# Mutating a nanobody against a bacterial DUF4440 protein

The target was a bacterial DUF4440 domain-containing protein, possibly a single domain of a longer chain. The nanobody's site lay mainly along a helix and a neighbouring strand. All complexes described here were modelled, and all binding outcomes were predicted rather than measured.

Target sequence: MELTQYTDEQLWEIGNALMDNLMQASTEIDHQSHVQDFTQRLSDIVQPEYFERVVKKYQQEKGLFTARTPVDIFRRESSVAFVWKQGFSLAKGEFVAEMVMMKVDGRWLVDHAAVF

Starting nanobody, numbered sequentially rather than by an antibody scheme: EVQLVESGGGLVKPGGSLRLSCAASGFTVSRYNMAWFRQAPGKEREFVSAITLFGSIYYADSVKGRFTISRDNAKNSLYLQMNSLRAEDTAVYYCAADSKPSKFPYYLNNADYWGQGTLVTVSS

Structure prediction before any mutation:
Amino acid sequence: MELTQYTDEQLWEIGNALMDNLMQASTEIDHQSHVQDFTQRLSDIVQPEYFERVVKKYQQEKGLFTARTPVDIFRRESSVAFVWKQGFSLAKGEFVAEMVMMKVDGRWLVDHAAVF
Amino acid sequence: EVQLVESGGGLVKPGGSLRLSCAASGFTVSRYNMAWFRQAPGKEREFVSAITLFGSIYYADSVKGRFTISRDNAKNSLYLQMNSLRAEDTAVYYCAADSKPSKFPYYLNNADYWGQGTLVTVSS
């Protein structure tokens, strides 16, 4: 019901803002900013030590995130999933970036984010 | 040394168009979040548009559908195409660059680098 009040353009804008923040914070290895809009469930998974291992590994192997190109948006009953094509500065080819957001107590929070 | 130099401002009639340019030196625009802000006399500086290093584009509600931000990585430049101009668009327009995590529009007001501005006047 609440999702029916949003256009796809509005949802993309929100999703892009959440994803931009968590990716830039990942690039800078800033855990606090990275998880600032995560659900409690995702925050419990993405602890500082785990975050640092993941970031250092992908930066060493692939470099820094570059352009992210929208692919599609998927509306669920109470959440929205996004898929993008993702580039890296030191890796050839296209990678998949995905994110799920949901509204919790009036705030849009990230419940899933991955690049592969 | 980092520099941002805006150009393309001027006098234009309501309903007209204008294209602003921002030439950057000392850094690569594709590695920064880039934005346009504006400040009318007696008002606080306000966000107009941004393009992130990831390619996401944002507009203030007051300019959506009329303004288009773009960048040209080969020329290391940022642009703002302004169409359907109105009197309330009269302001000094600033180019800004920021490397920090993005929480639009808040933290772009604390951008790392700012140009000196270019005046746009929309008048009959």

Of the binder's three recognition loops (CDR1 to CDR3), CDR2 made most of the initial contacts, around target Asp20. Binder Asn33 and the backbone of Ser99 hydrogen-bonded to target Gln24, and Lys64 in the binder's framework formed a salt bridge with target Glu13. Each trial mutated the running best, initially this starting nanobody.

Trial 1. Ser56Gly in CDR2 was paired with Ser102Phe in CDR3. Ser56 had packed against target Asn16 and hydrogen-bonded to Asp20 and Arg68, while Ser102 had grazed target Asn21. The variant was predicted to bind much less strongly than the running best. It had no reliable placement on the target. Glycine lacks serine's hydroxyl, so lost hydrogen bonds were a plausible cause, although the bulky phenylalanine may have contributed.

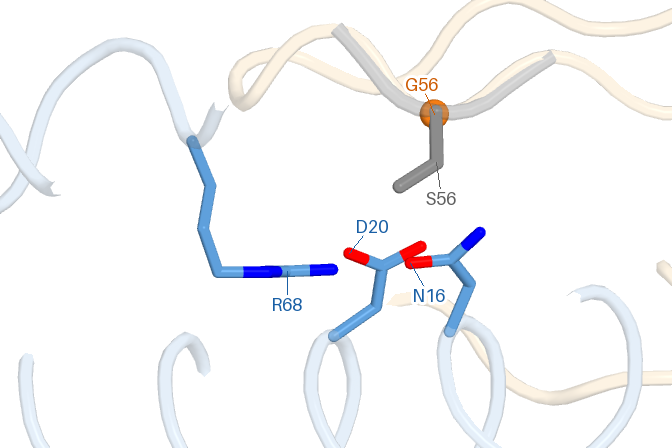
Ser56Gly is overlaid on the earlier pose, with the old side chain gray, the new residue orange, and target Asn16, Asp20 and Arg68 blue. Dashes in these pictures mark polar contacts in a single prediction; a bond that most other predictions lack is treated as absent in the text.

Trial 2. Arg31Lys, Phe54Asn, Ser102Thr and Lys103Arg spanned all three loops. Phe54 had rested against target Asp20, Met23, Gln24, Phe65 and Arg68, sharing a backbone hydrogen bond with the last; the other three had made only glancing contacts. The binder bearing these mutations was expected to stick far worse than the running best. No convincing complex emerged. Three changes were conservative, which cast suspicion on replacing a broad aromatic ring with a small polar amide.

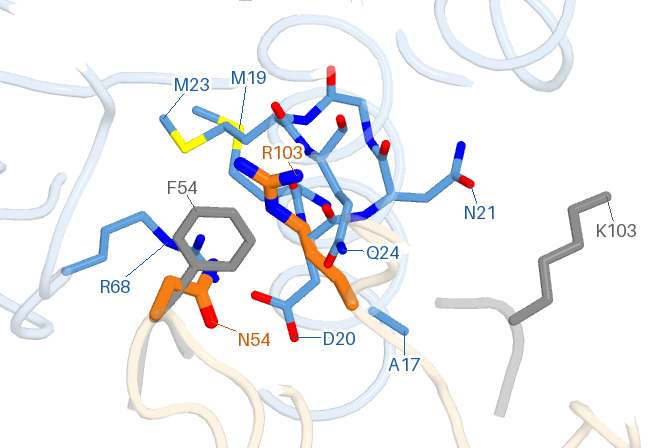
Phe54Asn and Lys103Arg are laid onto the earlier pose, with target residues including Asp20, Asn21, Gln24 and Arg68.

Trial 3. Ser56Glu and Tyr59Glu added two acids to CDR2. Ser56 had bridged target Asp20 and Arg68, whereas Tyr59 had no lasting contact. Predicted affinity was far lower than that of the running best. The variant could not be positioned with confidence. A longer, negative side chain at position 56 probably crowded the site and repelled target Asp20, though its effect was not isolated.

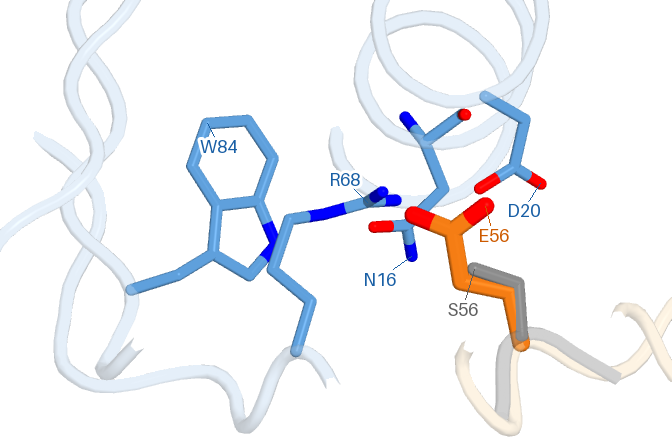
Ser56Glu is overlaid on the earlier pose beside target Asn16, Asp20, Arg68 and Trp84.

Trial 4. Thr52Ser, Phe54Tyr and Ile57Pro in CDR2 came with Ser102Pro. Thr52 had leaned on target Asp20, and Phe54 on the patch around target Met23 and Phe65; Ile57 had no stable partner, and Ser102 had brushed target Asn21. The variant was predicted to bind more strongly and became the running best. Ser52 now hydrogen-bonded to target Asp20. Tyr54 kept most of the ring's packing and its backbone bond, and added hydrogen bonds to target Gln24, including its backbone. Neither proline held a contact, but both may have stiffened their loops. The new bonds offered a reasonable explanation, although no single mutation could be credited.

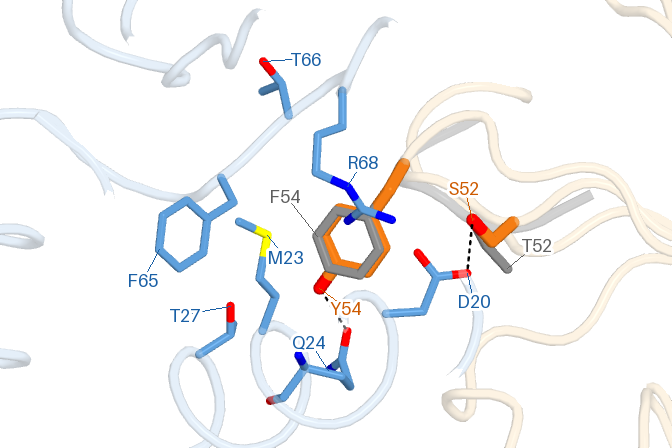
Phe54Tyr and Thr52Ser are shown with target residues including Asp20, Met23, Gln24 and Phe65.

Trial 5. Tyr32Ile in CDR1 and Ala111Met in CDR3 replaced residues that had no persistent contact with the target. The resulting binder was expected to stick worse than the running best. Neither new residue engaged the target either, so the contacts did not explain the decline.

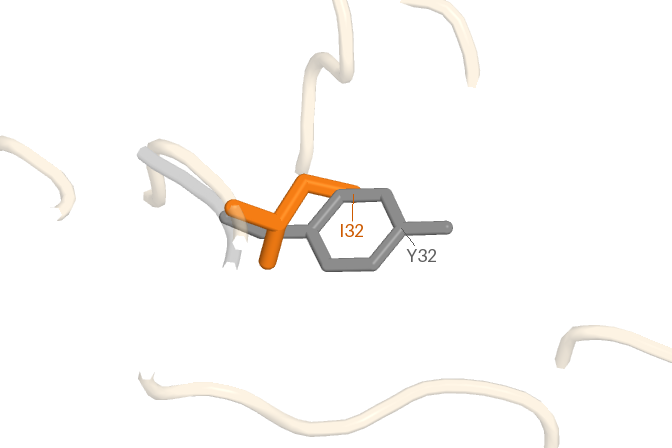
Tyr32Ile is shown, with no target residue near enough to draw.

Trial 6. Tyr54Arg alone replaced the ring that lay against target Asp20, Met23, Gln24 and Phe65. Computed affinity fell far below that of the running best. No dependable pose remained, and here one mutation was responsible. Arginine might seem a good partner for target Asp20, but its flexible, charged chain apparently could not substitute for a ring on this partly hydrophobic patch.

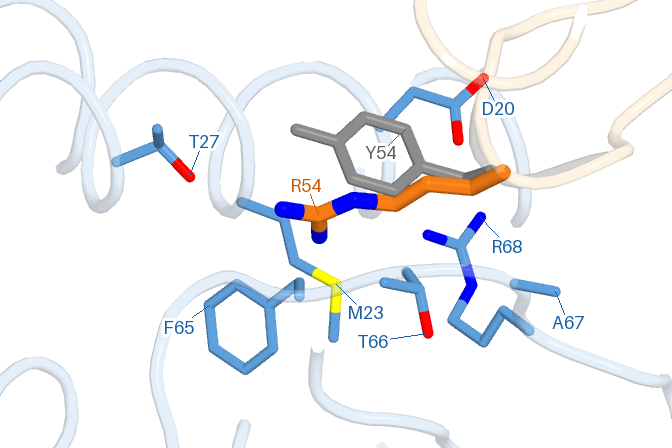
Tyr54Arg is laid onto the earlier pose near target Asp20, Met23, Phe65 and Arg68.

Trial 7. Ser52Asn, Leu53Ser, Tyr54Gln and Ser56His rewrote much of CDR2. Both serines had hydrogen-bonded to target Asp20, Leu53 had skimmed target Gln24, and Tyr54 had covered target Met23 and Phe65. The variant was predicted to bind much less strongly. Its placement was uncertain. Losing the ring while enlarging both serines probably spoiled the close fit around target Asp20.

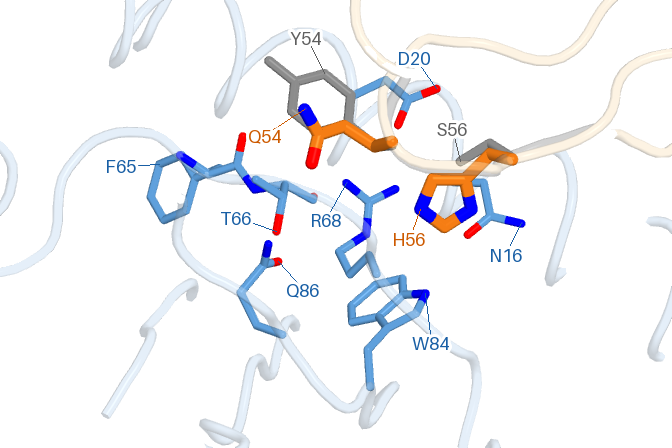
Tyr54Gln and Ser56His are overlaid on the earlier pose near target Asn16, Asp20, Phe65 and Arg68.

Trial 8. Tyr54Phe and Pro102Ser restored two starting residues, alongside Phe104Tyr and Pro105Ile in CDR3. Tyr54 had hydrogen-bonded to target Gln24, Phe104 had rested on target Ala17, and neither proline had a regular contact. This binder was expected to stick far worse than the running best. It yielded no trustworthy complex. Phenylalanine at 54 had been accommodated in the starting design, so the missing hydroxyl seemed an incomplete explanation; removing two prolines may also have loosened CDR3.

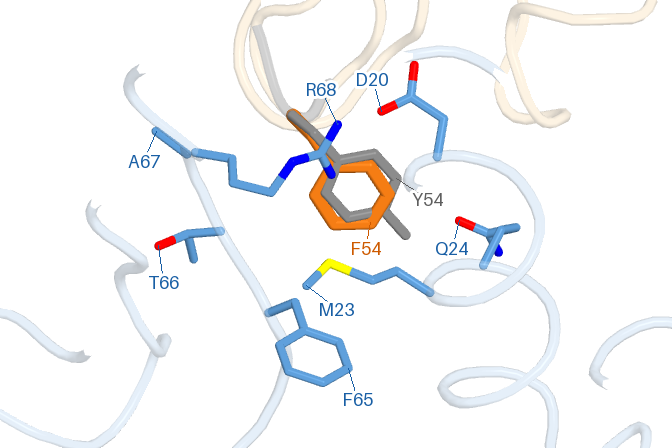
Tyr54Phe is superimposed on the earlier pose beside target Asp20, Met23, Gln24 and Phe65.

Trial 9. Tyr58Gln and Tyr59Arg changed adjacent CDR2 residues. Tyr58 had packed against target Ala17 and hydrogen-bonded to Asp20, while Tyr59 had just reached target Glu13. Predicted affinity was far lower than for the running best. Gln58 only grazed target Glu13, and Arg59 formed a salt bridge with target Glu9. That new charge pair apparently could not repay the loss of the packing and hydrogen bond at position 58.

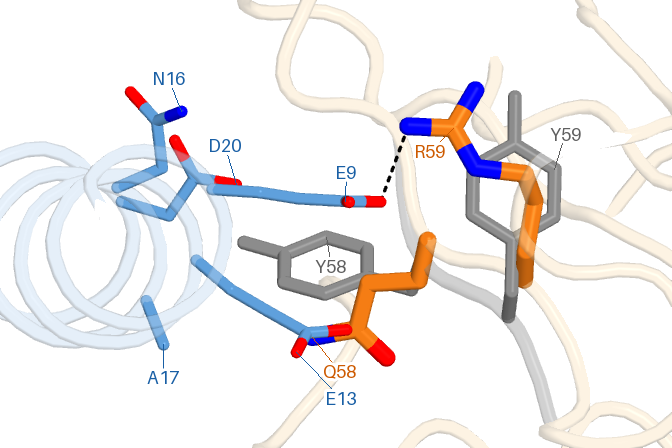
Tyr58Gln and Tyr59Arg are shown with target Glu9, Glu13, Asn16, Ala17 and Asp20.

Trial 10. Tyr32Ile accompanied Ser52Glu, Leu53Asn and Tyr54Phe. Tyr32 had no regular partner, Ser52 had bonded to target Asp20, and Leu53 had brushed target Gln24, to which Tyr54 hydrogen-bonded. The variant was predicted to bind much more weakly. It found no well-defined position. The likeliest culprit was Glu52, which would put a negative charge where a hydroxyl had met target Asp20, though the other mutations could have shared the blame.

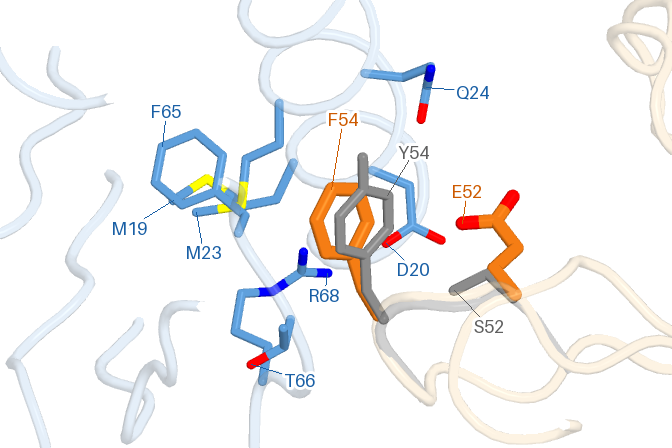
Tyr54Phe and Ser52Glu are laid onto the earlier pose near target Asp20, Met23, Gln24 and Arg68.

Trial 11. Tyr54Thr and Tyr59Lys in CDR2 were combined with Lys103His and Tyr107Ser in CDR3. Tyr54 had covered the target's Met23 patch, Tyr59 and Lys103 had lightly touched target Glu13 and Gln36 respectively, and Tyr107 had no lasting contact. The binder was expected to stick far worse than the running best. No credible pose was found. Threonine retains a hydroxyl but probably could not span the surface the ring had covered, consistent with the other non-aromatic replacements at 54.

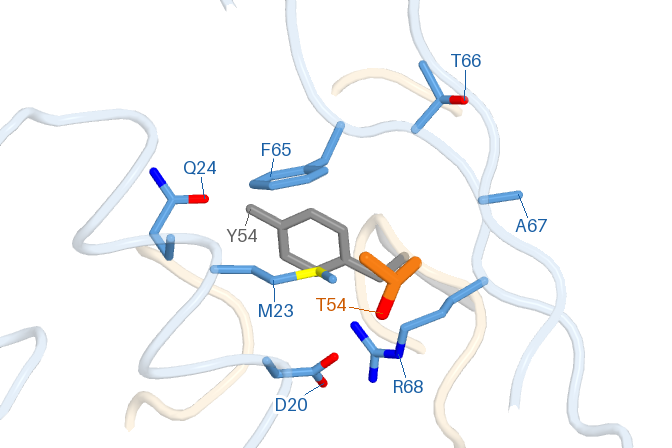
Tyr54Thr is overlaid on the earlier pose beside target Asp20, Met23, Gln24 and Phe65.

Trial 12. Asp98Thr removed a charge from a CDR3 position with no consistent target contact. Computed affinity was higher, and the variant became the running best. Thr98 did not engage the target either, but binder Tyr58 gained packing against target Glu13. The benefit therefore seemed indirect: threonine may have adjusted the loops, or eased repulsion from an acidic target surface. The contacts could not settle which.

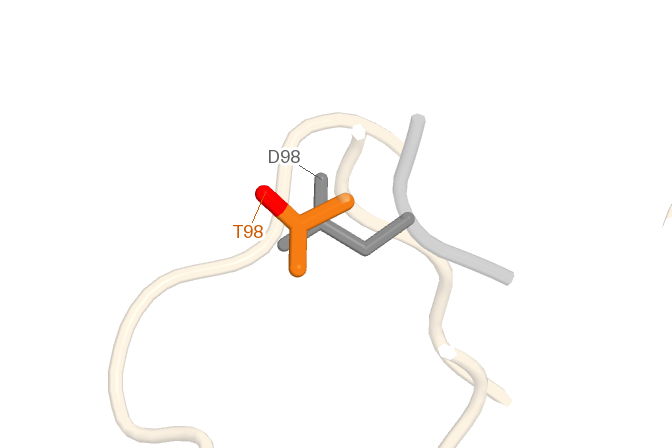
Asp98Thr is shown, with no target residue close enough to include.

Trial 13. Tyr58Thr shortened a residue that by then lay along target Glu13, Asn16 and Ala17, hydrogen-bonding to the backbones of the latter two and to Asp20. The variant was predicted to bind much less strongly than the new running best. Thr58 maintained no contact with the target. This single mutation suggested that a hydroxyl was of little use here without a ring to carry it to the helix and provide packing.

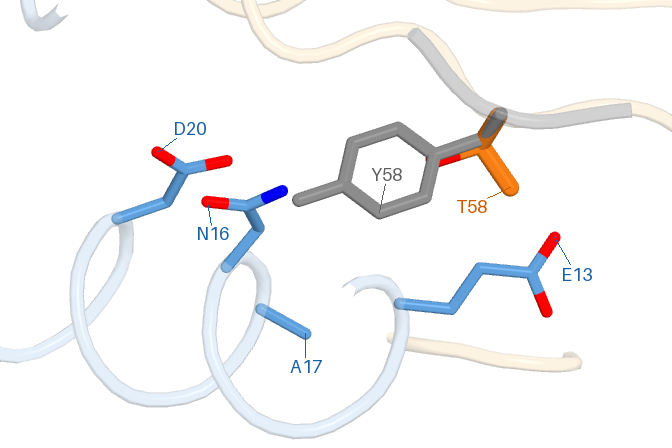
Tyr58Thr is shown with target Glu13, Asn16, Ala17 and Asp20.

Trial 14. Tyr54Gln and Tyr58Val replaced the two rings flanking target Asp20, one reaching toward target Met23 and Phe65, the other toward Glu13 and Ala17. The binder bearing both was expected to stick far worse than the running best. It could not be placed reliably. Presumably neither a flexible amide nor a short hydrophobic branch supplied the surface of the tyrosine it replaced.

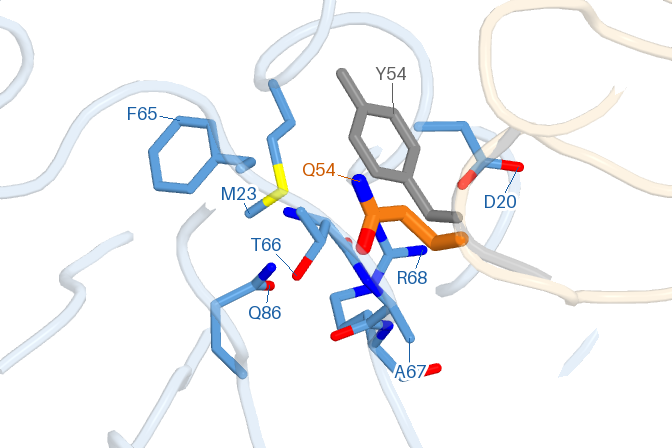
Tyr54Gln is superimposed on the earlier pose near target Asp20, Met23, Phe65 and Arg68.

Trial 15. Tyr58Lys put a positive side chain in place of the ring that contacted target Glu13, Asn16, Ala17 and Asp20. Predicted affinity was far below that of the running best. Despite the nearby acids, Lys58 found no stable partner. Elsewhere, binder Asn33 and Ser99 lost their hydrogen bonds to target Gln24, and Tyr54 its packing against target Arg68. That same Gln24 gained a hydrogen bond from binder Tyr54 and packing from Pro102. These scattered changes suggested that Tyr58 had helped set the seating of the whole binder.

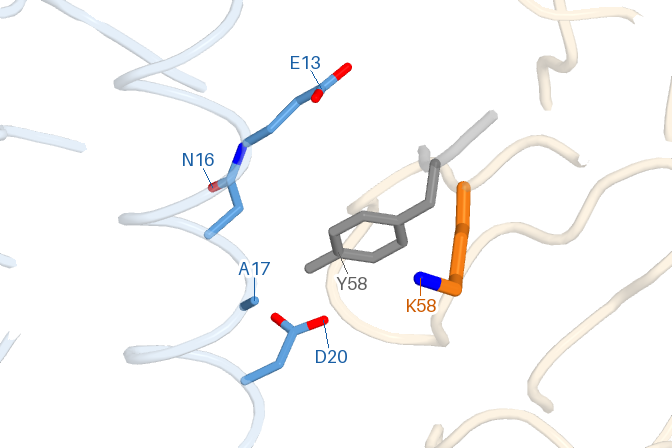
Tyr58Lys is shown beside target Glu13, Asn16, Ala17 and Asp20.

Trial 16. Ser52Tyr and Ser56Tyr came with Lys100His and Tyr106Met in CDR3. Both serines had bonded to target Asp20, and Ser56 also to target Arg68; Lys100 had grazed target Gln24, and Tyr106 had no sustained contact. The variant was predicted to bind much more weakly. Its pose was unresolved. Although tyrosine suited positions 54 and 58, the serine positions probably had room only for small side chains.

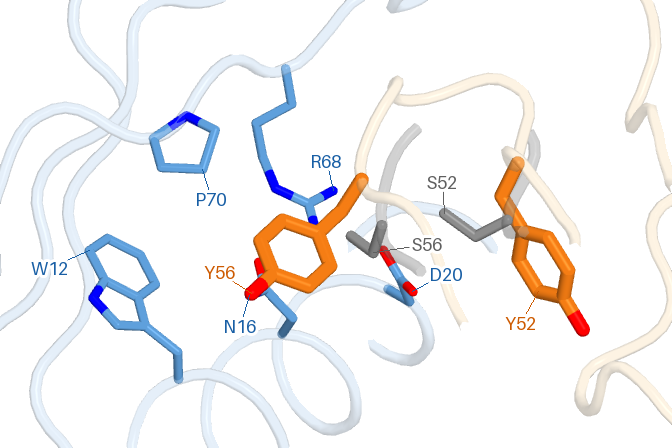
Ser56Tyr and Ser52Tyr are shown with target Trp12, Asn16, Asp20, Arg68 and Pro70.

Trial 17. Tyr32Ile and Phe104Tyr changed two residues that had no regular target contact in the running best. The binder bearing them was expected to stick better, and both were carried forward. Tyr104 packed against target Ile14, and binder Tyr107 gained a hydrogen bond to target Glu13, while Ile32 remained unengaged. The more polar ring may have settled CDR3 against the helix, though neither mutation was tested alone. Both had appeared in losing combinations, a reminder that a group's outcome need not apply to each member.

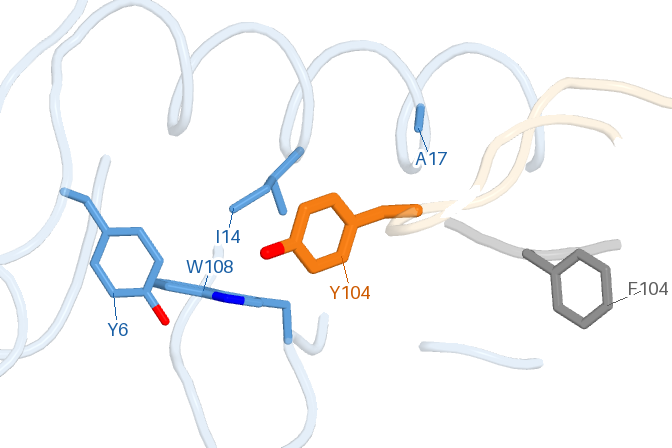
Phe104Tyr is shown with the old binder laid onto the new pose, near target Tyr6, Ile14, Ala17 and Trp108.

Trial 18. Tyr104Asp exchanged the ring resting on target Ile14 for a short acid. Computed affinity was lower than that of the running best. Asp104 held no contact. Binder Tyr107 also lost its hydrogen bond to target Glu13, Tyr54 its bond to the backbone of target Met23, and Pro101 its packing against target Asn21. Aspartate was probably too short and polar for this hydrophobic spot, and may have been repelled by target Glu13.

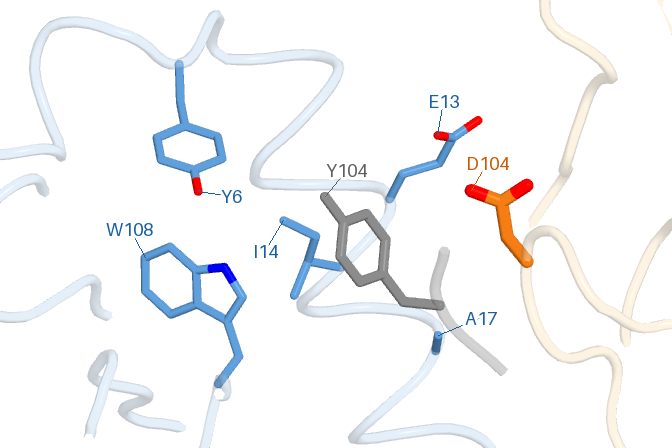
Tyr104Asp is shown with target Tyr6, Glu13, Ile14, Ala17 and Trp108.

Trial 19. Ile32Tyr, Pro57Ile and Pro102Ser restored starting residues, joined by Tyr106Arg. Pro57 had brushed target Glu13, and Pro102 target Ala17 and Asp20; the other two had no lasting contacts. The variant was predicted to bind much less strongly. None of the new residues engaged the target steadily. Binder Asn33 lost its bond to target Gln24, Tyr54 its bond to the backbone of target Met23, and Tyr58 its packing against target Asn16. The prolines may have held the loops in shape, but their role was not separated from the other changes.

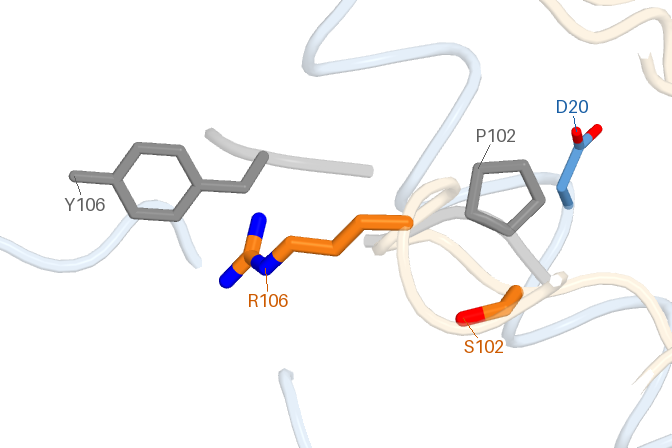
Pro102Ser and Tyr106Arg are shown with target Asp20.

The overall best was the design from trial 17, carrying Tyr32Ile, Thr52Ser, Phe54Tyr, Ile57Pro, Asp98Thr, Ser102Pro and Phe104Tyr. It was predicted to bind far better than the starting nanobody, with a confidently modelled interface.

Final sequence: EVQLVESGGGLVKPGGSLRLSCAASGFTVSRINMAWFRQAPGKEREFVSAISLYGSPYYADSVKGRFTISRDNAKNSLYLQMNSLRAEDTAVYYCAATSKPPKYPYYLNNADYWGQGTLVTVSS

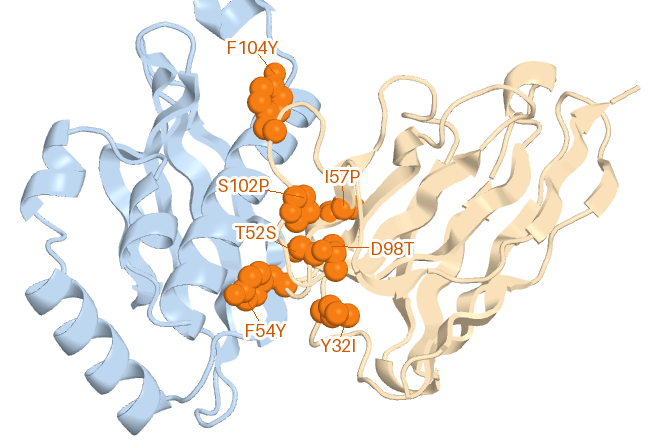
The final complex is shown with the target pale blue, the binder pale orange, and side chains that differ from the start as orange spheres.

The predictions favored a binder whose CDR2 surrounded target Asp20 with two small hydroxyl side chains and two aromatic ones. Ser52 and Ser56 supplied short hydrogen bonds to that acid, with Ser56 also reaching target Arg68. Tyr54 covered the patch around target Met23, Gln24 and Phe65, while Tyr58 lay along the target helix from Glu13 to Asp20. Both tyrosines combined packing with hydrogen bonds.

Around this core, the preferred binder had an aromatic residue at 104 against target Ile14, Tyr107 and Lys64 paired with target Glu13, and Asn33 and the Ser99 backbone bonded to target Gln24. Threonine was favored over aspartate at 98, and prolines at 57 and 102 seemed worth keeping, on less direct evidence. The predictions argued against bulky or acidic residues at 52 and 56, glycine at 56 and aspartate at 104. Most clearly, they argued against giving up the ring at 54 or 58, even for a positive charge that looked complementary to the target's acids.